Substitutions in an Antibody Fv Directed at an Archaeal Phage Protein

The target is a phage protein from Archaea, or possibly one domain of it. The site is a largely acidic surface of loops and strands, and the binder is an antibody Fv. All structures here are computed, and the binding outcomes are derived from them rather than measured.

Target sequence: MSENLNVTLCYYGISPWEIEVLYGFLNSHFTIIQDEIEANDDDFVSFLDVDIPLTFNDAFFQWFDFKRWEKVKAVFKEMKRRRGSGNALKIVINFSGNPKIGFTIDTEDKQWFDNAIEKIDSVLELLPYHLDPQKIPSDVTEVSYKFDSKSIRWRLNTASSAEKQFMFKGDSWKEIK

Starting binder: VH: QVQLVQSGAEVKKPGSSVKVSCKASGGLLFDSSVSWVRQAPGQGLEWMGWIRIRTGNTNYAQKFQGRVIITADESSNTAYMELNSLKSEDTAVYYCAKKKKNRNRRQSDQVGVGLAIWGQGTMVTVSS VL: DIVLTQTPLSLPVSLGDQASISCRSSQSLVDSQGNNKLHWYLQKPGQSPKLLIYKASNRASGVPDRFSGSGSGTDFTLKISRVEAEDLGVYFCSQRVDPKTITFGAGTKLELK

Folding the sequences together gives this model.
């Protein structure tokens, strides 16, 4: 049995029942910290930030089990289905590590929302190329991805260090001044 | 501190189009939606639409449906509002505006509510 | 569409007066968490609008405590306890209870007698 690994669920506009279902799929492997916050983003009726205290890699998915991961993804897709296009939902999924890896899913269209959710684990094959020390700025602590609906894939978006922020464009990282 | 800087004033003829730009500096434009709001001389504020730049999703006020196109270019940190088939009653100052980014996604400090950051405005005059 | 009706449209004052501005909504502005999605802006002459109050009663950063907002549901009030010269301008209420759309009231001009 692993030591207590804390998943934090930070949210607003998510029903207690939805949180309870998600909790049920996570509780076998994690201690779940629930943090319901007051709405703080006018763009979204509903918000869920999932902070996973493990590195985004093959070992995580072997340990957590891909079948259980499929069920977690199904919960996120059902949250979107229940809200439709009229009730904007944002889900952020973060994995710890150096760097931290983040995925933001905020597409209003359900098909693109579901595609984004389903393709998160496809990023695993790209990590060696995306996190190449020769290409990534030194001392980056966080990398985030954006889902591109035109190509139907996750793409590098932003990165940050303690004092700098970067945007990925033109196949390289550019500092945002 | 994110600042929004808009393109300069324009004089247009009826029937033409105008495209106003809104560039962010000191931060990322695409961390929240960007709204366009206009104000005719001596009149109130009129919301035209917004764009969620990360996804490209837009929503337009019914009055402007079919005439307004809001776009963005993430690489240049710039949003655009294009208004077609201009009439004299489209003479107005056009603003871009956005909410502040939450400093920490888990904080409940409420900084991401309301339009806290506004461009300086762009005067568009439509006259024959 | 949600309609916001502001009263009065013009409010002449002397410096030091208390001022009160009303905003009434055609529909409830309460979201699923019980928050009132009503905001107040001040536009000073020649300037862009500036956010004063968000979610009915919360002062934005840097806004003096002489400004206070109150109300819920459909009826909202902005009060200025002692009007100063820098407070002159047009006050707008605005709503975004549904993230898809934003509307503004017609404005209330606060001006010297």

Numbering is sequential along each chain. Binder residues are labelled heavy or light, and all others belong to the target. Each mutant is compared with the parent, the best design so far.

1. The first mutant combines heavy S33T and T55S. Heavy Ser33 hydrogen-bonds to target Asp43, and heavy Thr55 rests against Asp106. Predicted binding stays about where it was. Heavy Thr33 keeps the hydrogen bonds, heavy Ser55 shifts to Thr107, and light His39 gains a hydrogen bond to Asp42. Both substitutions preserve a small hydroxyl side chain, which may explain the tolerance. Neither is kept.

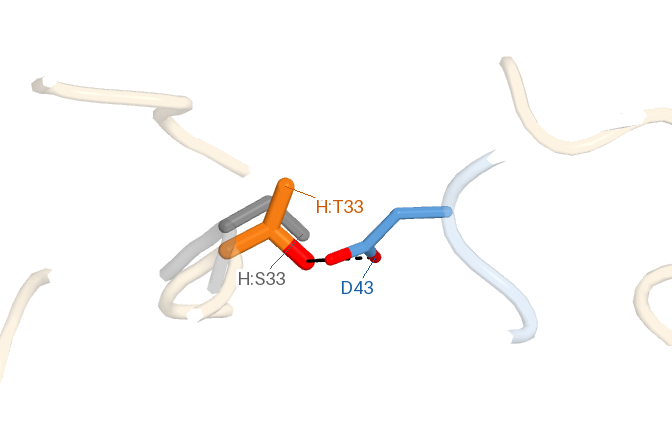
Heavy S33T beside Asp43, with the old side chain gray, the new one orange and target residues blue. The close-ups each come from a single predicted structure, whose polar contacts are dashed; the text follows the consensus of the predictions, so the two can differ.

2. Heavy T55I and V113T alter residues that touch Asp106 and the Asn40/Asp42 pair, respectively. In this mutant, interaction is predicted to be disfavoured. Heavy Ile55 spreads across Asp106, Thr107 and Glu108, while heavy Thr113 retains only Asp42, and heavy Gly112 loses its backbone hydrogen bond to that residue. That loss, or placing a hydrophobic group among carboxylates, could be responsible. The parent stays.

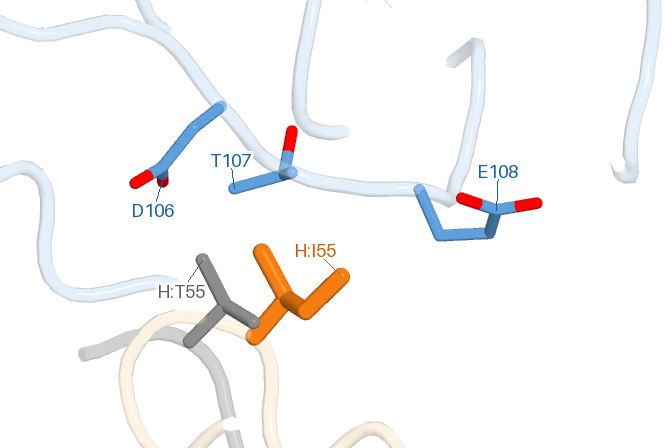
Heavy T55I with target Asp106, Thr107 and Glu108.

3. Heavy L28F and R105K are evaluated next. Heavy Leu28 touches only Ile176, and heavy Arg105 forms a salt bridge with Asp49. The result is a tighter predicted binder. Heavy Phe28 covers Thr158, Gln165, Met167 and Ile176, while heavy Lys105 pairs with both Asp49 and Asp51, touches Cys10 and hydrogen-bonds through its backbone to Asn40. Broader packing and better charge pairing may each contribute. This mutant becomes the parent.

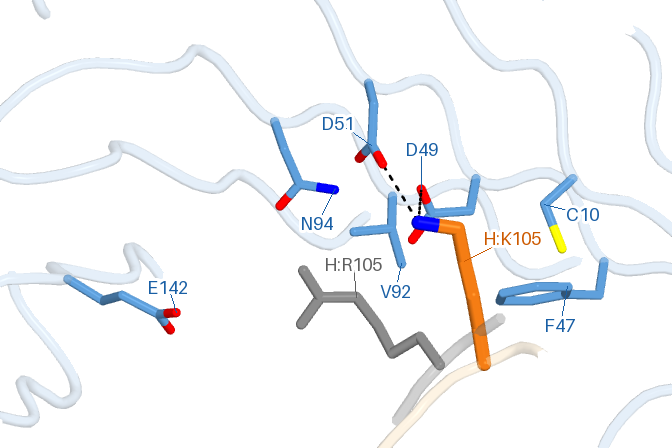
Heavy R105K near target Cys10, Asp49 and Asp51.

4. Heavy V113A shortens the side chain lying against Asn40 and Asp42, and light Q33N shortens one that hydrogen-bonds to the Ala39 backbone. The pair leaves predicted binding essentially unchanged. Heavy Ala113 only grazes its neighbours, while light Asn33 lies against Ala39 and bonds to the Val45 backbone instead. One hydrogen bond apparently substitutes for another. The parent is retained.

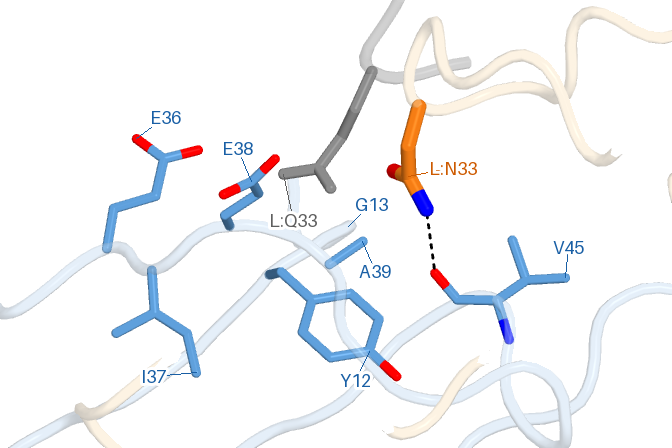
Light Q33N among target Tyr12, Glu38, Ala39 and Val45.

5. Heavy N102P and K105P put two prolines into CDR-H3. Heavy Asn102 now scarcely reaches Asn40, whereas heavy Lys105 pairs with Asp49 and Asp51. Computed binding afterwards is about the same. Heavy Pro102 remains marginal, and heavy Pro105 trades the lysine's contacts for packing against Phe47. The salt bridges may be replaceable, or a stiffer loop may offset their loss. Neither proline is kept.

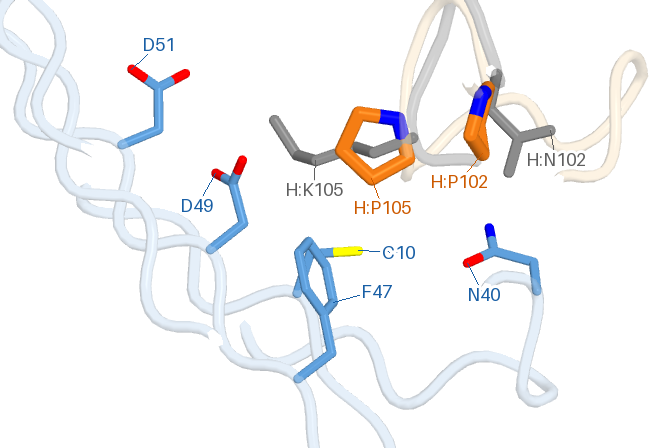
Heavy K105P and N102P with target Asn40, Phe47, Asp49 and Asp51.

6. Light Q33L and P99H replace a hydrogen bond donor to the Ala39 backbone and a proline lying against Asp43 and Val45. Predicted binding holds roughly level. Light Leu33 finds Tyr12, and light His99 keeps the Val45 contact. New nonpolar packing may balance the lost hydrogen bond. The parent is unchanged.

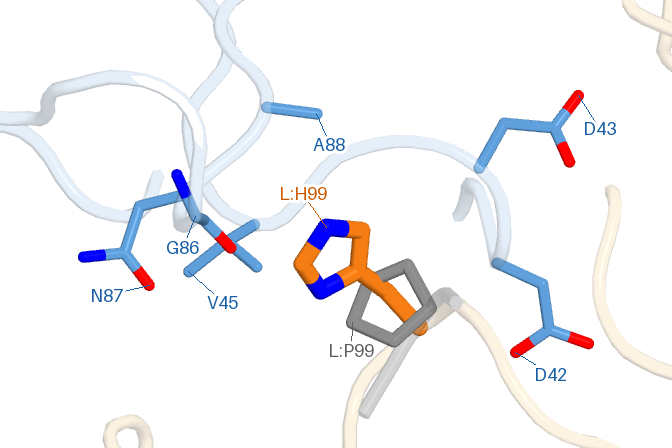
Light P99H near target Asp42, Asp43 and Val45.

7. Heavy F30G removes a ring that touches Asn157, Thr158 and Met167, and heavy S33R replaces a hydroxyl bonded to Asp43. The predicted interaction is disfavoured. Heavy Gly30 makes no lasting contact. Heavy Arg33 gains a salt bridge to Glu108 but loses the side-chain hydrogen bond to Asp43. The new charge pair seems insufficient to repay the losses, and both substitutions are dropped.

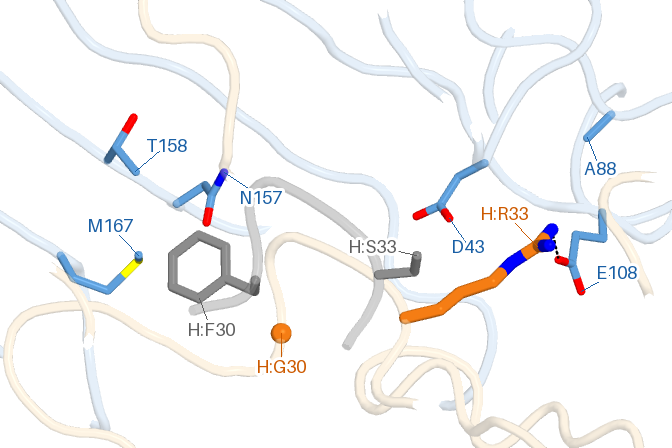
Heavy S33R and F30G with target Asp43, Glu108, Asn157, Thr158 and Met167.

8. Heavy V113L is evaluated alone, enlarging the side chain against Asn40 and Asp42. The mutant is expected to bind about as tightly as the parent. Heavy Leu113 also reaches Asp41, while light Lys55 loses its hydrogen bond to the Ala39 backbone. Extra hydrocarbon probably earns little on so polar a loop. Valine stays.

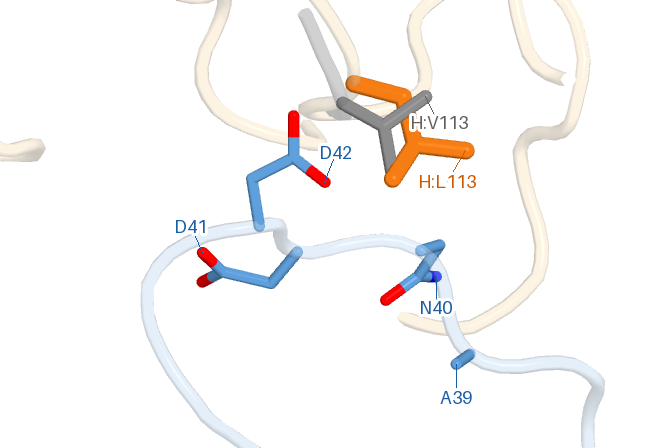
Heavy V113L beside target Asn40, Asp41 and Asp42.

9. Heavy F28R replaces the ring on Thr158, Gln165, Met167 and Ile176, and light R96K alters a residue that touches Asp42 and pairs with Asp43. Together they greatly weaken predicted binding. The mutant has no reliable modelled position on the target, so its contacts cannot be read. A charge may suit the partly hydrophobic patch poorly, or lysine may fail to reproduce arginine's geometry. The parent stands.

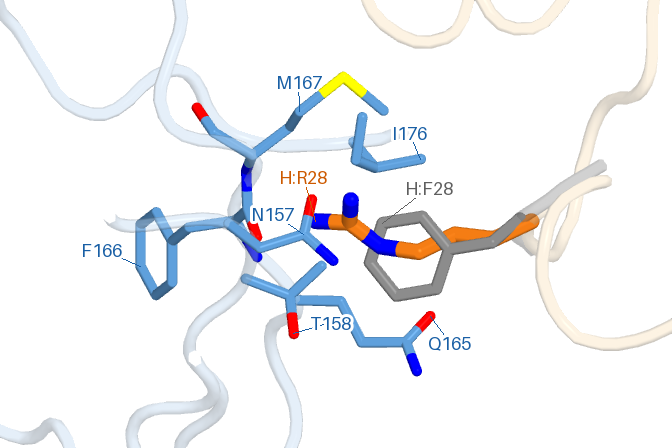
Heavy F28R, with the mutant laid onto the parent's pose, near target Thr158, Gln165, Met167 and Ile176.

10. Heavy F28Y adds a hydroxyl to that same ring, and light P99K replaces the proline against Asp43 and Val45. Predicted binding is much weaker. Heavy Tyr28 loses Gln165 but keeps its other partners, and heavy Phe30 loses Met167. Light Lys99 leaves Val45 for Asp42 and the Asp41 backbone. An awkwardly placed hydroxyl or a loosened CDR-L3 could be at fault, though these modest shifts do not clearly explain so large a drop. Both are discarded.

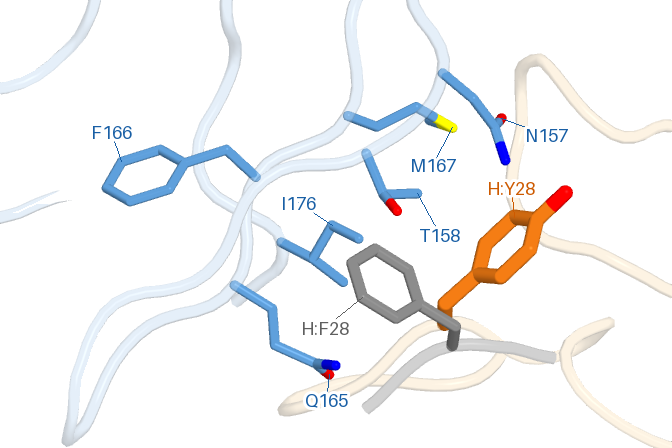
Heavy F28Y with target Thr158, Gln165, Met167 and Ile176.

11. Heavy R106Y replaces a salt bridge partner of Asp35, and heavy V113L again enlarges the residue against Asn40 and Asp42. Predicted binding remains much as it was. Heavy Tyr106 hydrogen-bonds to Asp35 and lies against Cys10 and Ile37, while heavy Leu113 again adds Asp41. Since V113L alone is neutral, the tyrosine appears to be an even exchange for the arginine. The parent is kept.

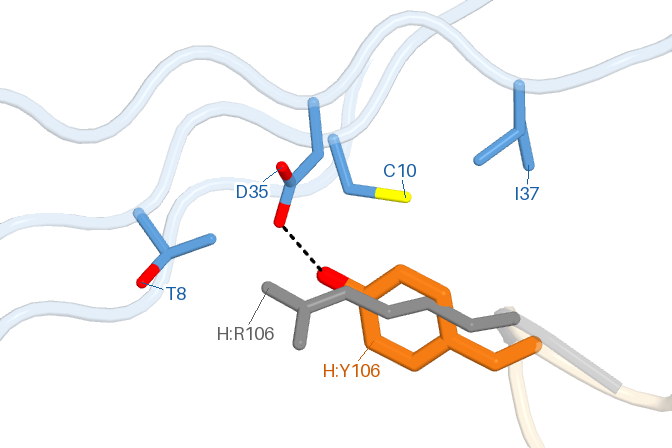
Heavy R106Y near target Cys10, Asp35 and Ile37.

12. Heavy G114I adds a branched side chain to a residue whose backbone hydrogen-bonds to Asp42. In the model, this disfavours the interaction. The hydrogen bond disappears, heavy Ile114 only brushes Asp42 and Asp43, and heavy Val113 also loses Asp42. Glycine probably permits a close backbone approach that isoleucine obstructs, and it is retained.

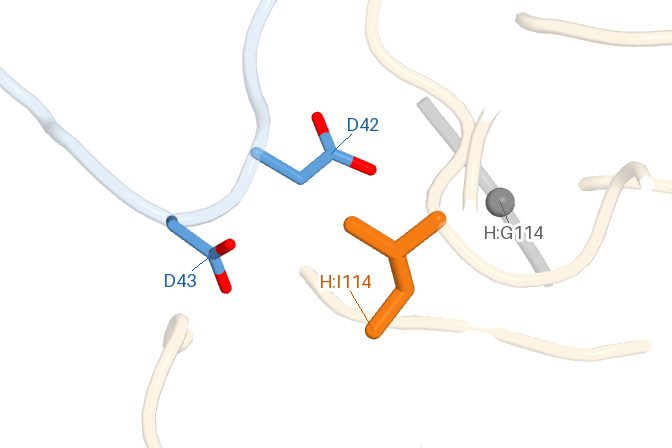
Heavy G114I beside target Asp42 and Asp43.

13. Heavy N57K and K105M are evaluated together. Heavy Asn57 hardly meets Glu108, and heavy Lys105 pairs with Asp49 and Asp51. The mutant is a far looser predicted binder. Heavy Lys57 touches Glu108 without forming a salt bridge, and heavy Met105 lies against Asn40 and Phe47. Mutant 5 gives up the same salt bridges at no evident cost, so their loss alone is an inadequate explanation. The parent stays.

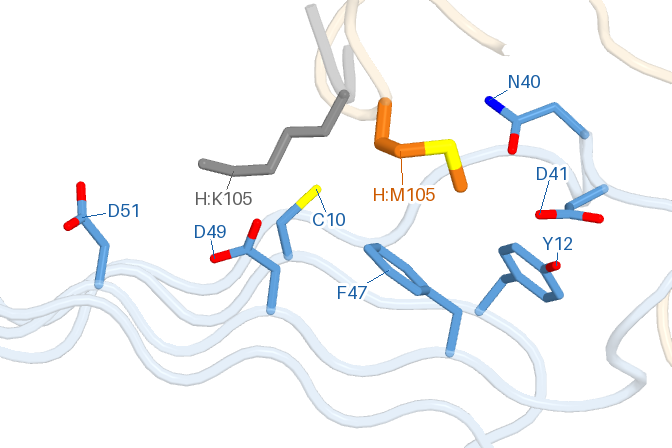
Heavy K105M among target Asn40, Phe47, Asp49 and Asp51.

14. Heavy R52E replaces a residue lying on Phe44, and light N35D replaces one at the fringe of Glu38 and Ala39. The pair sharply weakens predicted binding. Heavy Glu52 sits near Asp43 and Asp106, and light Asp35 near Glu38. Each puts negative charge beside negative charge, so repulsion is the likely cause, although their shares cannot be separated. Neither is carried forward.

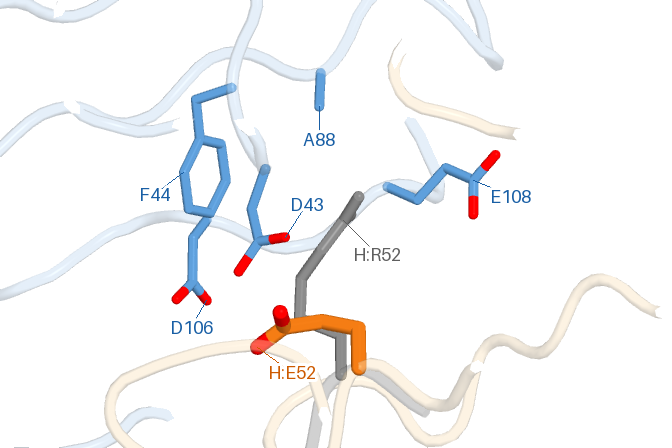
Heavy R52E near target Asp43, Phe44 and Asp106.

15. Heavy F30I changes the residue on Asn157, Thr158 and Met167, and light Q33N again shortens the donor to the Ala39 backbone. Predicted binding is stronger. Heavy Ile30 moves to Lys146, light Asn33 bonds to the Val45 backbone, and heavy Asn102 gains a hydrogen bond to the Asn40 backbone, though heavy Ser33 loses its backbone bond to Asp43. Q33N is part of neutral mutant 4, which hints that the isoleucine matters, but neither substitution is tested alone. This mutant becomes the parent.

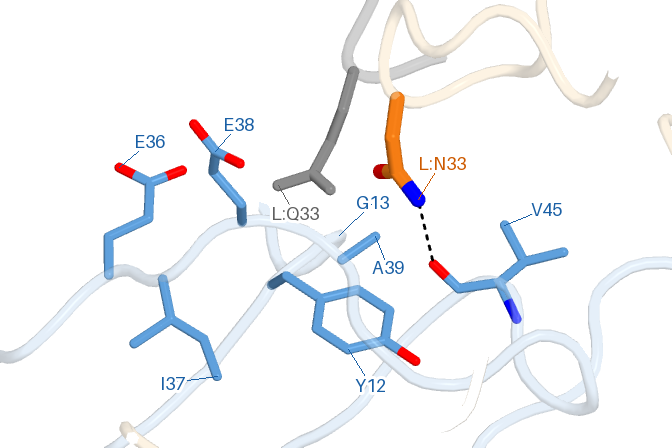
Light Q33N with target Glu38, Ala39 and Val45.

16. Heavy R103Y alters a CDR-H3 residue with no persistent target contact. Predicted binding stays about level. The tyrosine likewise finds no partner, and heavy Lys105 loses its backbone hydrogen bond to Asn40. This side chain probably contributes little to the interface, and arginine is kept.

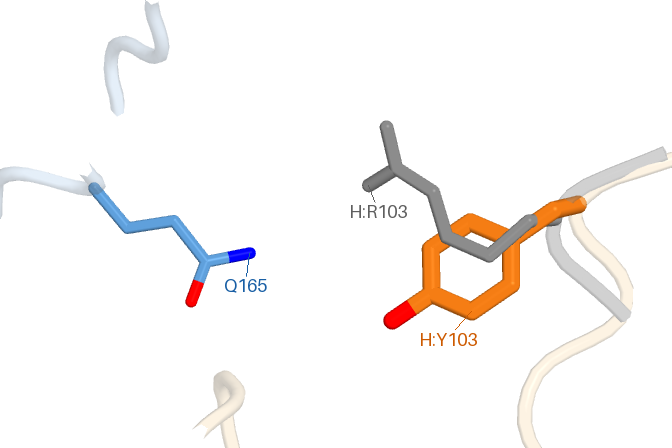
Heavy R103Y with target Gln165.

17. Heavy T55S removes a methyl group from a residue now touching Asp106 and Thr107. The interaction is predicted to be favoured. Heavy Ser55 keeps only Thr107, but heavy Arg52 and Arg54 settle against Asp106, and heavy Asn57 bonds to the Glu108 backbone. The smaller residue may let CDR-H2 seat more closely. Mutant 1 shows no such gain, perhaps because of its accompanying S33T or its different parent. The substitution is kept.

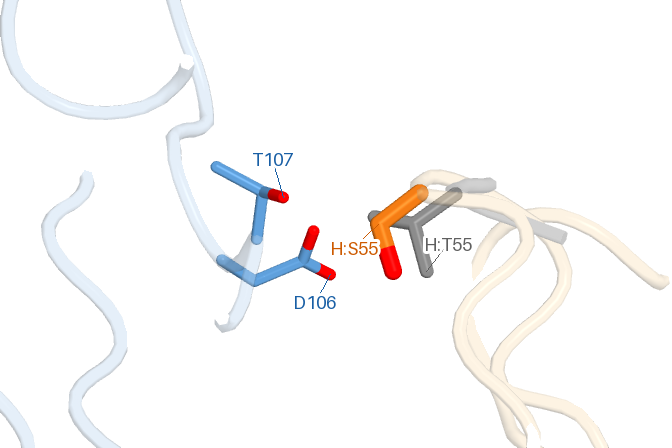
Heavy T55S beside target Asp106 and Thr107.

Mutant 17 is the best design overall, carrying heavy L28F, F30I, T55S and R105K with light Q33N. Its interface is confidently modelled, and its predicted binding is far stronger than that of the starting Fv.

Final binder: VH: QVQLVQSGAEVKKPGSSVKVSCKASGGFLIDSSVSWVRQAPGQGLEWMGWIRIRSGNTNYAQKFQGRVIITADESSNTAYMELNSLKSEDTAVYYCAKKKKNRNKRQSDQVGVGLAIWGQGTMVTVSS VL: DIVLTQTPLSLPVSLGDQASISCRSSQSLVDSNGNNKLHWYLQKPGQSPKLLIYKASNRASGVPDRFSGSGSGTDFTLKISRVEAEDLGVYFCSQRVDPKTITFGAGTKLELK

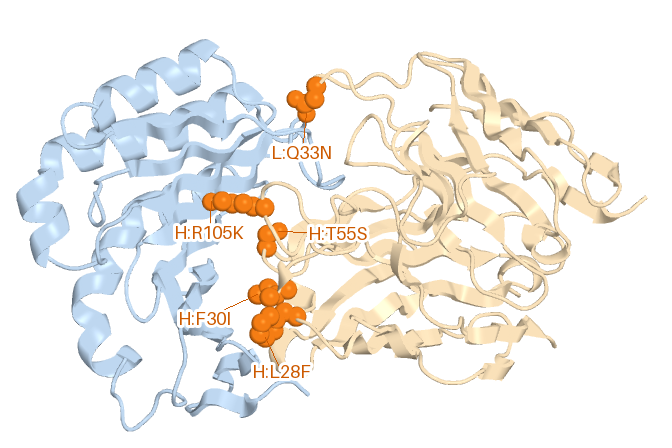
The final complex, with the target pale blue, the binder pale orange and side chains that differ from the start shown as orange spheres.

The predictions favour a binder that meets the target's acidic loop, Asn40 to Asp43, with positive charges and hydrogen bond donors. Heavy Lys99 pairs with Asp41, light Lys37 with Asp42 and light Arg96 with Asp43, supported by heavy Ser33 and the backbones of heavy Gly112 and Gly114. At target Asp106 to Glu108, they favour arginines at heavy 52 and 54 with a small serine at heavy 55. Heavy Lys105 suits Asp49 and Asp51, although its charge is not indispensable.

The patch around Met167 and Ile176 appears to want phenylalanine at heavy 28, with isoleucine at heavy 30 resting on nearby Lys146. Heavy 103, 106 and 113 and light 33 allow some variation. The predictions argue against bulk at heavy 114 and, less certainly because the evidence comes from paired substitutions, against acidic residues facing the target's carboxylates, polar replacements at heavy 28 and stripping the side chain from heavy 30.